# Nanobody binding to a DUF3192 domain-containing protein

The target is a DUF3192 domain-containing protein from Cyanobacteriota.

Target sequence: MVAGGSVLALAALLISPNINPDQAQEAEAFTCIRQEQPKSLVSRDQVKKLLDTDLQAPKATVQEFLHAPYCVLSPGKTEAGLPAEREAYPLEFDPQTWLVVLYDGDRYVGYDFRFR

Starting nanobody, numbered sequentially along the chain rather than by an antibody scheme: QVQLQESGGGLVQAGGSLRLSCKASGIISSIPAETWYRQAPGKERELVALILKGGYFFTVDSVKGRFTISRDNVQNTVYLEMNNLKPEDTAVYYCNALGGSGRSNYWGQGTQVTVSS

The two are predicted to dock like this:
């Protein structure tokens, strides 16, 4: 009698068949993949300082004044199309809006604002 | 694919007023943030004002109470209303819009503001 091999279920079952590709991409784009500092907020002065910070500044330099992010989001893309880390900071003056800071490795490469 | 065109600059006497406009065109679905920067001769470019999609805005301390940023979503135009102008406000003023996927910033060509004493 040949023993039936068990086929291991792959994690591919995690994708719901009811979610179209556009909605799946949007959900991943807004989902924290790692929580960092639950009380993180950024002020107007911190936003002004980020906007005045040169691109390619070290991540440590940026985090010196922004501190730890609220969370890390799914990766975005650099100008070259490579994944970039995204760190999210709710705005103190408009908490429904997040400042999103983009890093390529340990270099600051851009920012975005996401409205909830 | 977004193009910005500034207008409204010119020569004005100290104490006067100007209204700068930044009209956005091209493929515009939603622009999360727009800013005004200025660059005086021999100085680095500096932030002047920011407006967010939700309507929240702020200005830097050097122009607080004198400059106001606003947006007309029907015209896709951001305004910088400058009052009580001083000679130190003399600069080329640039608008910038954050847009597109990724971190694309769109810049206008700049408009000269000259404040004579």
């Amino acid at each position: 009698m040949v023993a039936g091999g068990s086929v291991l279920a792959l994690a591919a079952l995690l994708i719901s068949p009811n979610i179209n590709p556009d909605q799946a991409q949007e959900a991943e784009a807004f989902t924290c993949i790692r929580q960092e500092q639950p009380k993180s907020l950024v002020s107007r002065d911190q936003v002004k300082k980020l906007l005045d910070t040169d691109l390619q500044a070290p991540k440590a330099t940026v985090q010196e004044f922004l501190h730890a992010p609220y969370c890390v989001l799914s990766p975005g893309k650099t100008e070259a199309g490579l994944p970039a880390e995204r760190e999210a900071y709710p705005l103190e003056f408009d908490p429904q809006t997040w400042l999103v800071v983009l890093y390529d490795g340990d270099r600051y490469v851009g920012y975005d604002f996401r409205f909830r | 694919q977004v193009q910005l065109q500034e207008s409204g600059g010119g020569l004005v006497q100290a104490g006067g007023s100007l209204r700068l406009s930044c009209k956005a065109s091209g493929i515009i679905s939603s622009i999360p943030a727009e800013t005004w920067y200025r660059q005086a001769p021999g100085k680095e470019r500096e932030l002047v004002a920011l407006i967010l999609k939700g309507g929240y805005f702020f200005t830097v301390d050097s122009v607080k109470g004198r400059f106001t940023i606003s947006r007309d979503n029907v015209q896709n135009t951001v305004y910088l209303e400058m009052n009580n102008l001083k000679p130190e406000d003399t600069a080329v003023y640039y608008c910038n819009a954050l847009g597109g996927s990724g971190r694309s910033n769109y810049w206008g060509q700049g408009t000269q503001v000259t404040v004579s004493s």

All structures and binding outcomes are computed predictions, untested by experiment.

## Contacts across the three CDR loops

In the first round, the variant Leu52→Met + Arg103→Tyr is predicted to be strongly affinity-lowering. In the starting binder, Leu52 of CDR2 rests against target Phe113 and Phe115, while Arg103 of CDR3 lies along target Lys77 and Thr78 and hydrogen-bonds to the Lys77 backbone. The variant has no reliable modelled position on the target, so its new contacts are unknown and neither edit can be singled out.

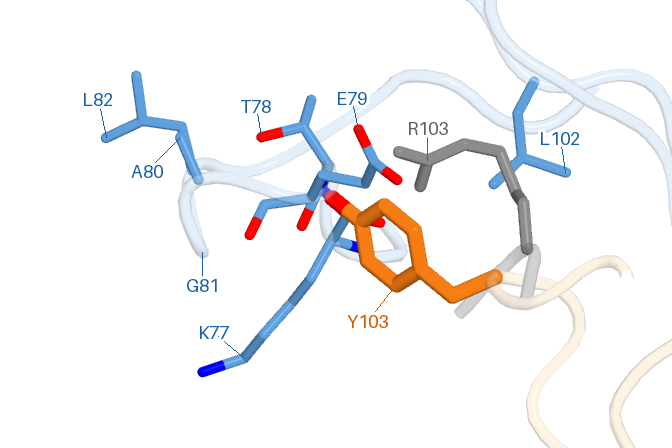
Arg103→Tyr overlaid on the earlier pose, with the old side chain gray, the new one orange and target residues, including Lys77, Thr78 and Glu79, blue. Only one of the repeated predictions is pictured each time, with dashes for its possible hydrogen bonds; a bond that most other predictions lack is treated as absent in the text.

In this binder, Tyr56→Gly + Phe58→Tyr + Arg103→Ser reduces predicted binding. The two original CDR2 rings cover separate patches: Tyr56 meets target Phe93 and Asp94, and Phe58 meets Arg44, Val47 and Lys48 on a target helix. Removing two large side chains and adding a hydroxyl beside that helix may cost packing, although the variant's placement is too uncertain to tell.

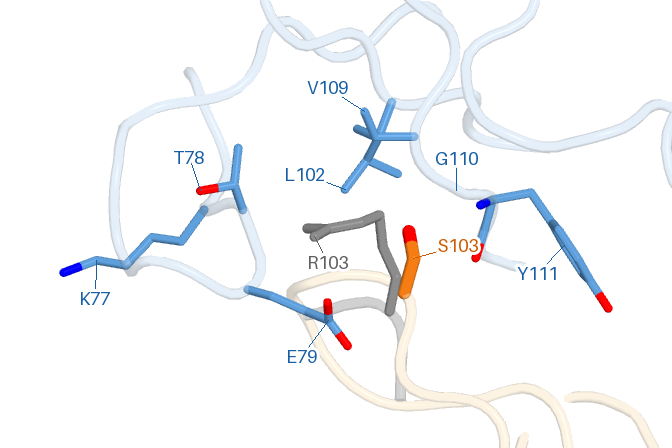
Arg103→Ser overlaid on the earlier pose, near target Lys77, Thr78 and Tyr111.

Pro32→Ile + Ala33→Trp probably leaves the binder holding the target far less tightly, according to the prediction. Both original CDR1 residues are compact and sit against target Phe113. No dependable pose emerges for the variant. Tryptophan may be too large for the space alanine occupies, or losing proline may loosen the loop.

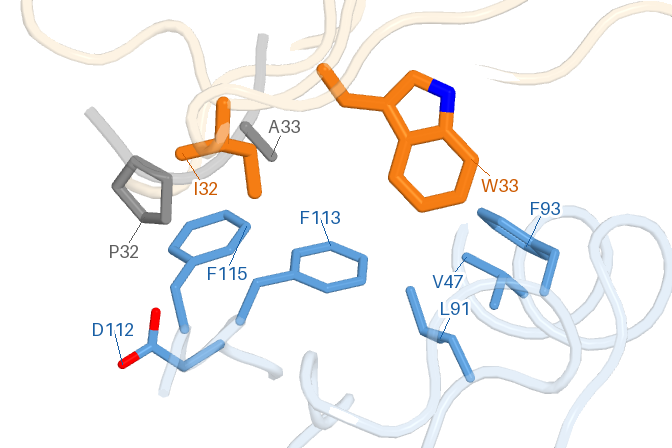
Pro32→Ile + Ala33→Trp with target Phe93, Phe113 and Phe115.

## CDR2 and its neighbouring contacts

The variant Leu52→Asn + Tyr56→Thr is computed to lower affinity sharply. Binder Leu52 and Tyr56 together touch three target rings, Phe93, Phe113 and Phe115. Small polar side chains would be expected to cover such a hydrophobic surface poorly, but the variant cannot be placed well enough to show this.

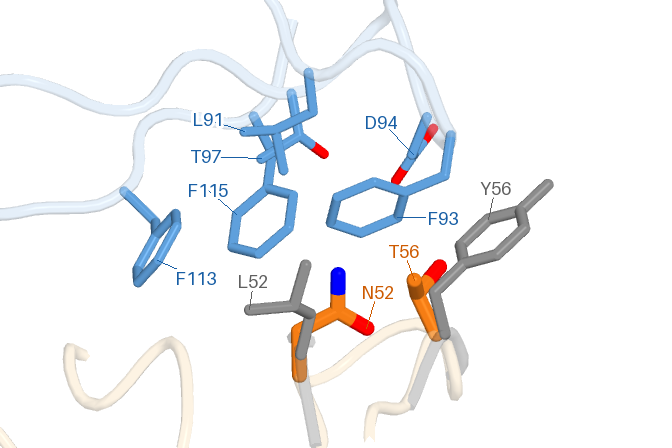
Leu52→Asn + Tyr56→Thr overlaid on the earlier pose, near target Phe93, Asp94 and Phe113.

In the next round, Gly54→Trp + Phe58→Val greatly reduces modelled binding. Binder Gly54 only grazes target Phe115, whereas Phe58 lies across target Arg44, Val47 and Lys48. The edits add bulk where there was no side chain and remove it from an established contact. Either could explain why the variant finds no settled pose.

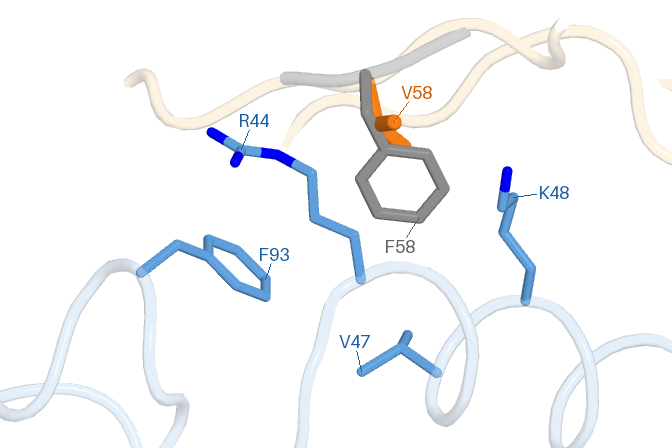
Phe58→Val overlaid on the earlier pose, near target Arg44, Val47 and Lys48.

Phe57→Ala + Phe58→Val is expected to leave the nanobody binding much less tightly. Binder Phe57 has no consistent target contact in the starting design, so suspicion falls on position 58, where valine may be too short to span the helix face. The bound arrangement is again unresolved, and a role for Phe57 in supporting the loop cannot be excluded.

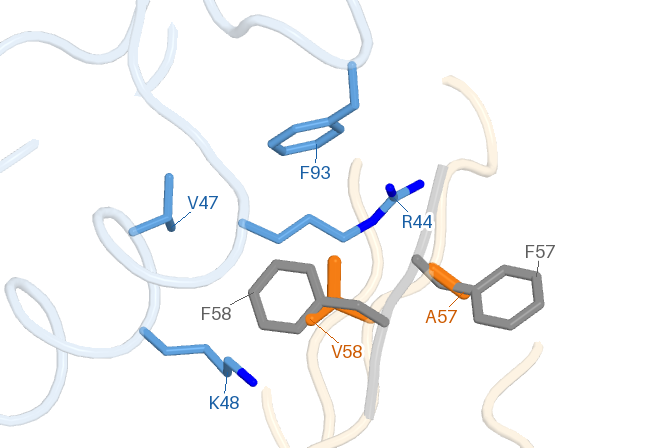
Phe57→Ala + Phe58→Val overlaid on the earlier pose, near target Arg44, Val47, Lys48 and Phe93.

The prediction classes Leu52→Phe + Phe58→Leu as strongly affinity-lowering. This exchange puts a ring where leucine met target Phe113 and Phe115, and a leucine where a ring met the target helix. The binder's composition is unchanged, yet no trustworthy pose results, which suggests that side-chain shape matters as well as hydrophobicity.

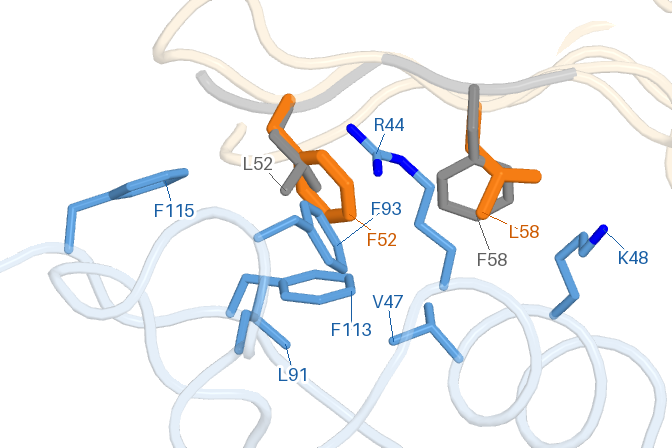
Leu52→Phe + Phe58→Leu overlaid on the earlier pose, near target Val47, Lys48, Phe113 and Phe115.

In this binder, Leu52→Ile + Phe57→Val + Leu98→Phe cuts predicted binding severely. Leu98 of CDR3 originally lies against target Tyr111 and Asp112, on the same strand that binder Leu52 touches. All three replacements are hydrophobic, but they change branching or volume. With no credible model of the complex, their effects cannot be separated.

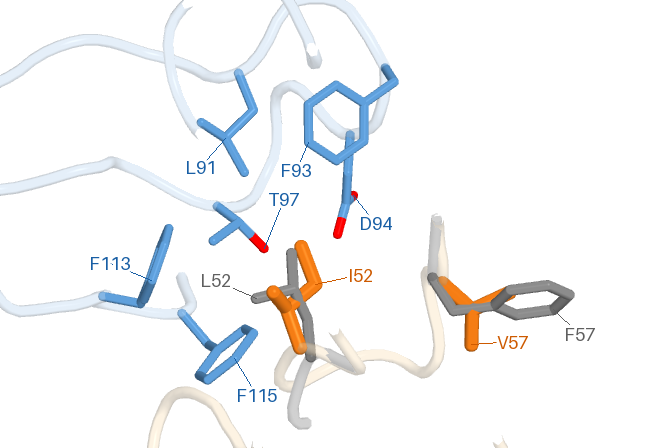
Leu52→Ile + Phe57→Val overlaid on the earlier pose, near target Phe93, Phe113 and Phe115.

Leu50→Met + Arg103→Tyr probably leaves the binder far more weakly attached, as modelled. Binder Leu50 normally contacts target Leu51, and the new side chains cannot be located with confidence. Tyrosine at 103 also features in the first round's loss, so giving up arginine's bond to target Lys77 is a possible common cause, though both variants also trade a leucine for methionine.

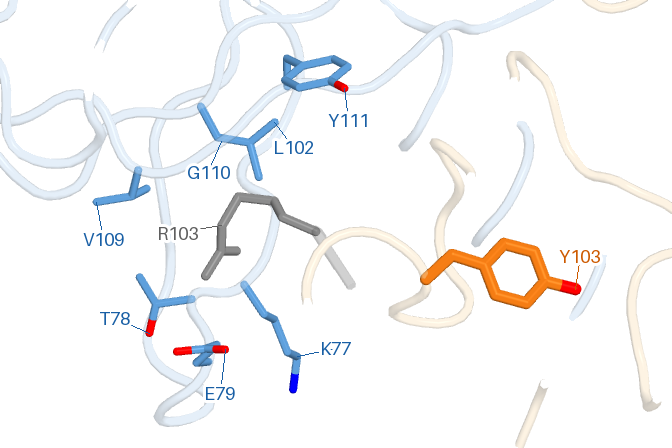
Arg103→Tyr overlaid on the earlier pose, near target Lys77, Thr78, Glu79 and Tyr111.

The variant Leu52→Phe + Lys53→Ser is predicted to lower affinity by a wide margin. Both original binder residues lean on target Phe115. Serine lacks the long aliphatic stem that lysine can lay against a ring, and phenylalanine may crowd the leucine's site, but there is no firm pose to check either idea. The starting sequence remains the best design so far.

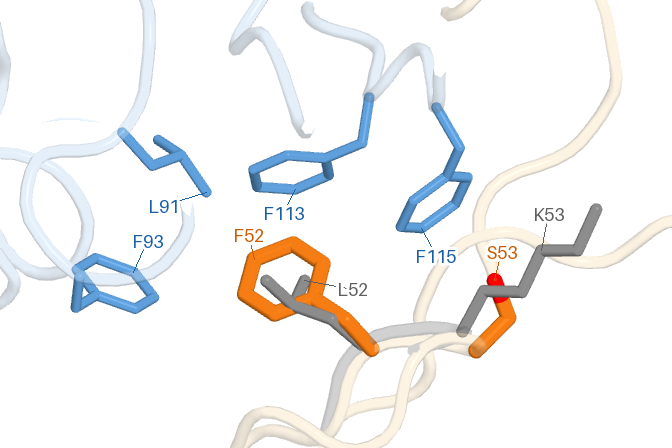
Leu52→Phe + Lys53→Ser overlaid on the earlier pose, near target Phe113 and Phe115.

In this binder, Tyr56→Leu + Ser101→Leu boosts predicted binding. Leu56 keeps the contact with target Phe93 but gives up the one with Asp94. In CDR3, where Ser101 had no regular partner, Leu101 brushes target Phe30, while binder Arg103 loses contact with target Thr78. These modest changes do not readily explain the gain. Both edits are carried forward.

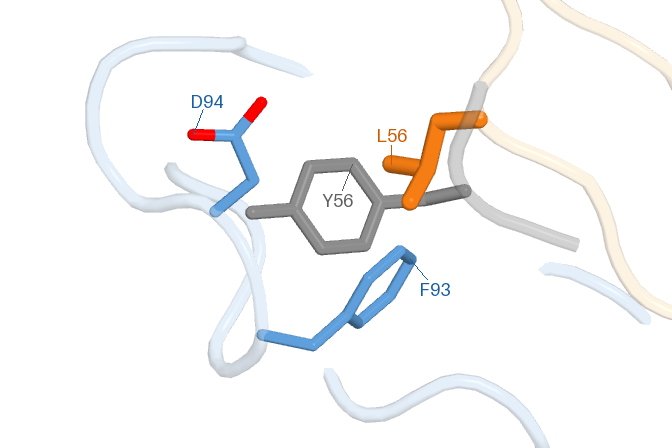
Tyr56→Leu with target Phe93 and Asp94.

## CDR2 and CDR3 along the target's strands and loops

Leu50→Val + Leu98→Trp is expected to bind far less tightly than the best design so far. Val50 still reaches target Leu51, but Trp98 contacts target Leu55 and Tyr111 instead of Tyr111 and Asp112. The binder shifts: its Pro32 gains target Asp112, its Ala33 gains target Tyr111, and its Leu47 loses a backbone hydrogen bond to target Asp52. Accommodating the large indole may be what displaces it.

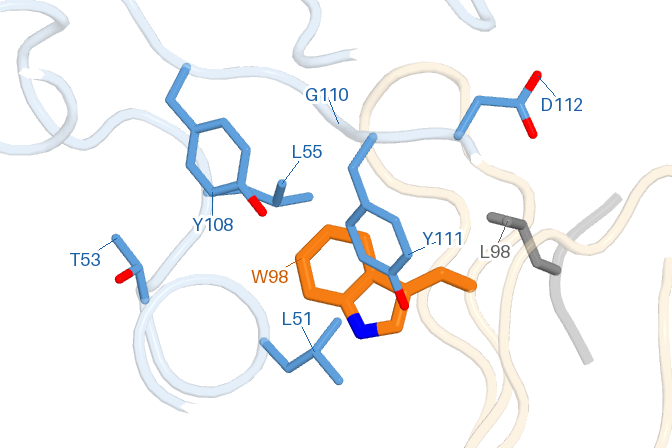
Leu98→Trp with target Leu51, Leu55, Tyr111 and Asp112.

The variant Leu56→Gly + Gly100→Ser is computed to be affinity-enhancing. Position 56 trades side-chain contact with target Phe93 for a backbone hydrogen bond to Asp94, while position 100 has no lasting contact before or after. The binder resettles, bringing its Leu50 onto target Phe113 and its Leu52 onto target Phe93, at the cost of hydrogen bonds from framework Tyr37 and Leu47. Glycine may let CDR2 approach more closely, although an indirect effect of Ser100 is possible. Both edits are kept.

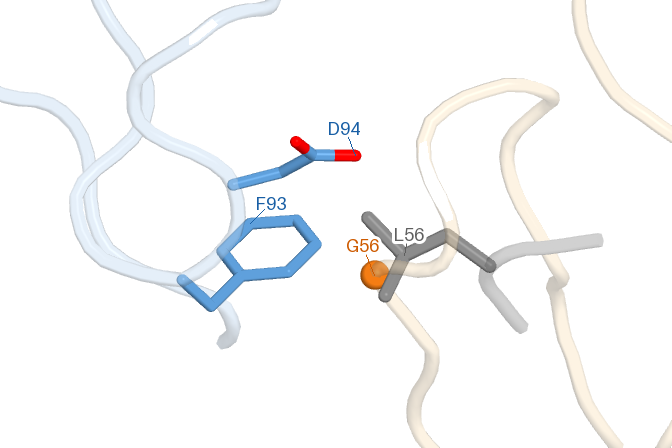
Leu56→Gly with target Phe93 and Asp94.

On this background, Phe57→Trp + Leu98→Ile + Leu101→Met leaves predicted binding essentially unaltered. Position 57 keeps a backbone hydrogen bond to target Arg44, and position 101 keeps one to target Asp112. Ile98 adds Asp112 to the leucine's target partners, Tyr111 and Phe113. Met101 reaches target Gln25, Glu26 and Ala29, and binder Tyr37 gains a hydrogen bond to target Tyr111. The extra contacts bring no evident advantage, and the edits are not retained.

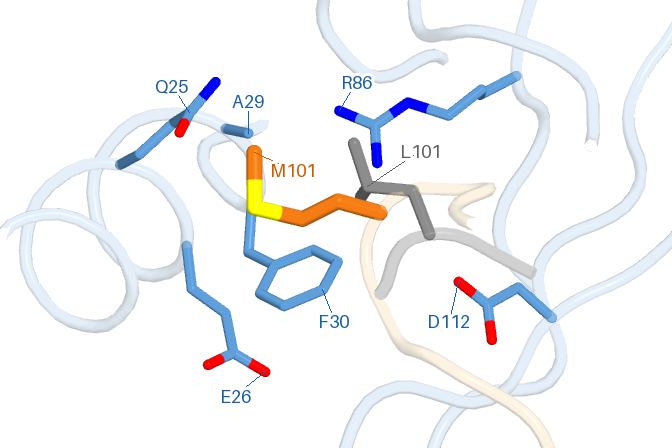
Leu101→Met near target Gln25, Glu26, Ala29 and Asp112, with the earlier binder overlaid on the new pose.

Leu52→Tyr + Gly56→Gln probably loosens binding greatly, judging by the prediction. In the best design so far, Leu52 nestles among target Phe93, Asp94 and Phe113, and the Gly56 backbone bonds to that same aspartate. Enlarging both binder residues could obstruct this close approach, though the variant yields no reliable structure of the complex.

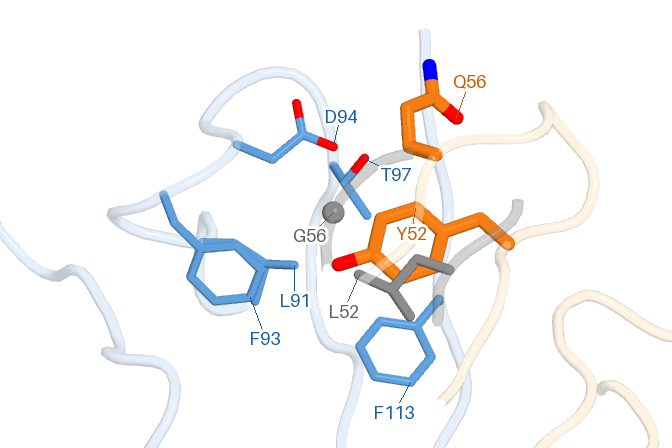
Leu52→Tyr + Gly56→Gln with target Phe93, Asp94 and Phe113.

The variant Leu52→Met + Gly99→Gln is modelled as strongly affinity-lowering. Met52 keeps target Phe93 and Phe113 and reaches Leu91 and Thr97, but leaves Asp94. Position 99 exchanges a glancing contact with target Asp112 for one with Tyr111. The binder moves and forms some new contacts, but its Leu47 loses target Leu51, its Leu50 loses target Phe113, and its Phe57 no longer bonds to target Arg44. These losses may outweigh the gains.

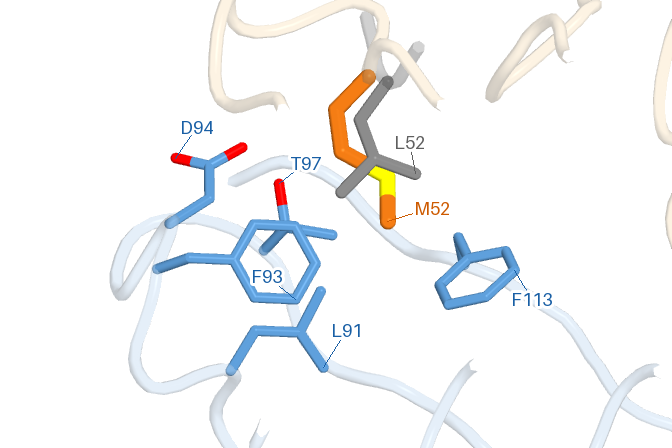
Leu52→Met with target Leu91, Phe93, Thr97 and Phe113.

In this binder, Leu98→Arg + Gly102→Phe + Arg103→Trp strengthens predicted binding. Leu98 lay against target Tyr111 and Phe113, whereas Arg98 lies against Tyr111 and Asp112 and hydrogen-bonds to both the backbone and side chain of Tyr111. Trp103 spreads over target Lys77, Thr78 and Glu79, of which arginine by now touched only Glu79.

Phe102 merely skims target Gln25 and forfeits glycine's backbone bond to target Tyr111. Binder Leu101 likewise loses its bond to target Asp112 but gains contact with Glu26. Elsewhere, binder Pro32 reaches target Phe115, and the Gly54 backbone bonds to target Asp94. Arginine's hydrogen bonds and tryptophan's broad face plausibly repay the losses, and all three edits are carried forward.

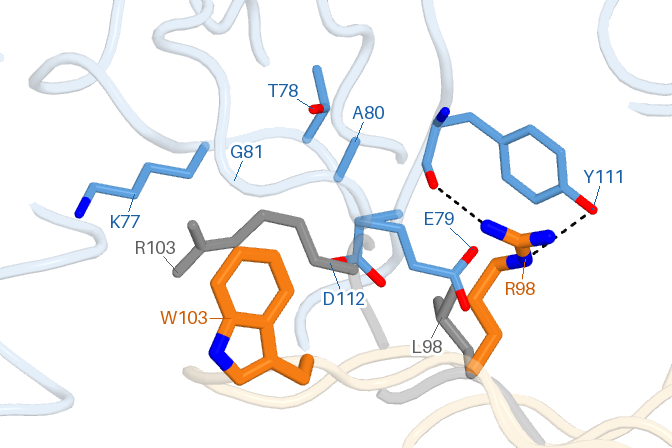
Leu98→Arg + Arg103→Trp near target Lys77, Thr78, Glu79, Tyr111 and Asp112, with the earlier binder overlaid on the new pose.

## The CDR2 turn beside target Phe115 and Asp94

Lys53→Arg + Phe102→Gly is expected to leave the nanobody binding about as tightly. Arg53 rests on target Phe115 as lysine did, consistent with their similar long, charged side chains. Gly102 has no persistent contact, and binder Trp103 loses target Thr78. Unless the two edits offset each other, the Phe102 ring contributes little to the preceding gain. Neither edit is adopted.

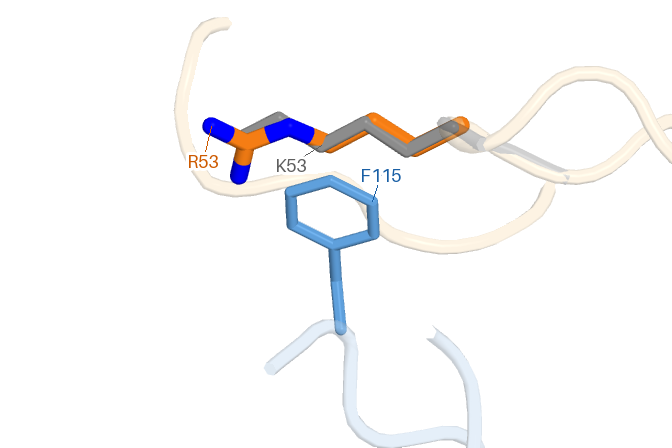
Lys53→Arg with target Phe115.

The variant Gly54→Ser + Phe57→Asp is predicted to be heavily affinity-lowering. Ser54 hydrogen-bonds to target Asp94 in place of glycine's backbone bond, and Asp57 preserves the backbone bond to target Arg44. The losses appear in CDR3, where Arg98 drops its bond to the target Tyr111 side chain, Leu101 leaves target Glu26, and Trp103 leaves target Thr78. The local contacts do not explain so large a decline, although altered CDR2 geometry might. The edits are discarded.

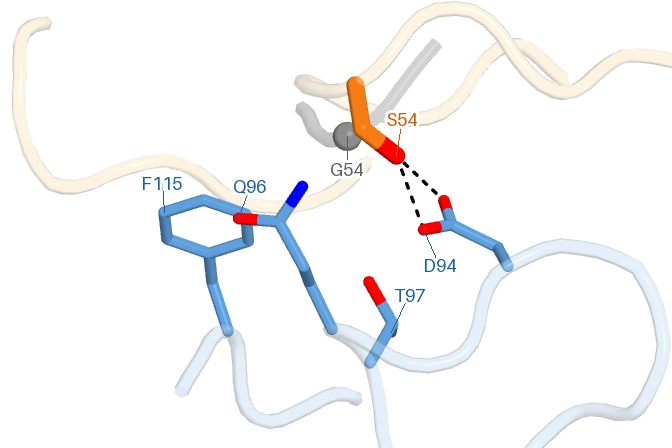
Gly54→Ser with target Asp94, Gln96, Thr97 and Phe115.

## The interface as a whole

The best design overall carries Tyr56→Gly + Leu98→Arg + Gly100→Ser + Ser101→Leu + Gly102→Phe + Arg103→Trp. It is predicted to bind far better than the starting nanobody, and its interface is modelled with confidence.

Final sequence: QVQLQESGGGLVQAGGSLRLSCKASGIISSIPAETWYRQAPGKERELVALILKGGGFFTVDSVKGRFTISRDNVQNTVYLEMNNLKPEDTAVYYCNARGSLFWSNYWGQGTQVTVSS

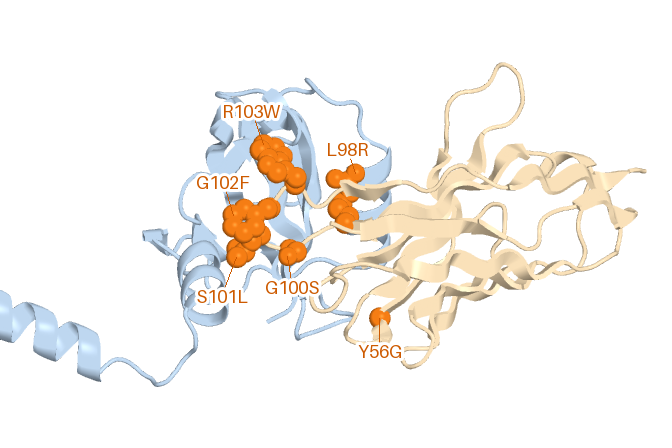
The final complex, with the target pale blue, the binder pale orange and side chains that differ from the start as orange spheres.

The predictions favor compact hydrophobic side chains around target Phe113, supplied by binder Pro32, Ala33, Leu50 and Leu52. Beside them, they favor lysine or arginine at 53 against target Phe115, and phenylalanine at 58 across target Arg44, Val47, Lys48 and Phe93. Glycines at binder positions 54 and 56 offer their backbones to target Asp94. The target helix is further held by backbone bonds from binder Phe57 and Thr59, by framework Leu47 against target Leu51, and by a salt bridge from framework Asp61 to target Lys48.

In CDR3, the favored combination has arginine at 98, joining framework Tyr37 in hydrogen-bonding to target Tyr111. It places leucine or methionine at 101 by target Gln25 and Glu26, and tryptophan at 103 over target Lys77 to Glu79.

The predictions disfavor every tested variant that replaces binder Leu52 or Phe58, even conservatively, as well as those with bulkier residues at 32 and 33, a side chain at 54 or an aromatic ring at 98. Because these edits always come with others, each preference is an inference that depends on context: glycine at 56 appears in both a losing and a winning variant. Overall, the predictions favor preserving the close fit of CDR1 and CDR2 while adding hydrogen bonds and packing around it.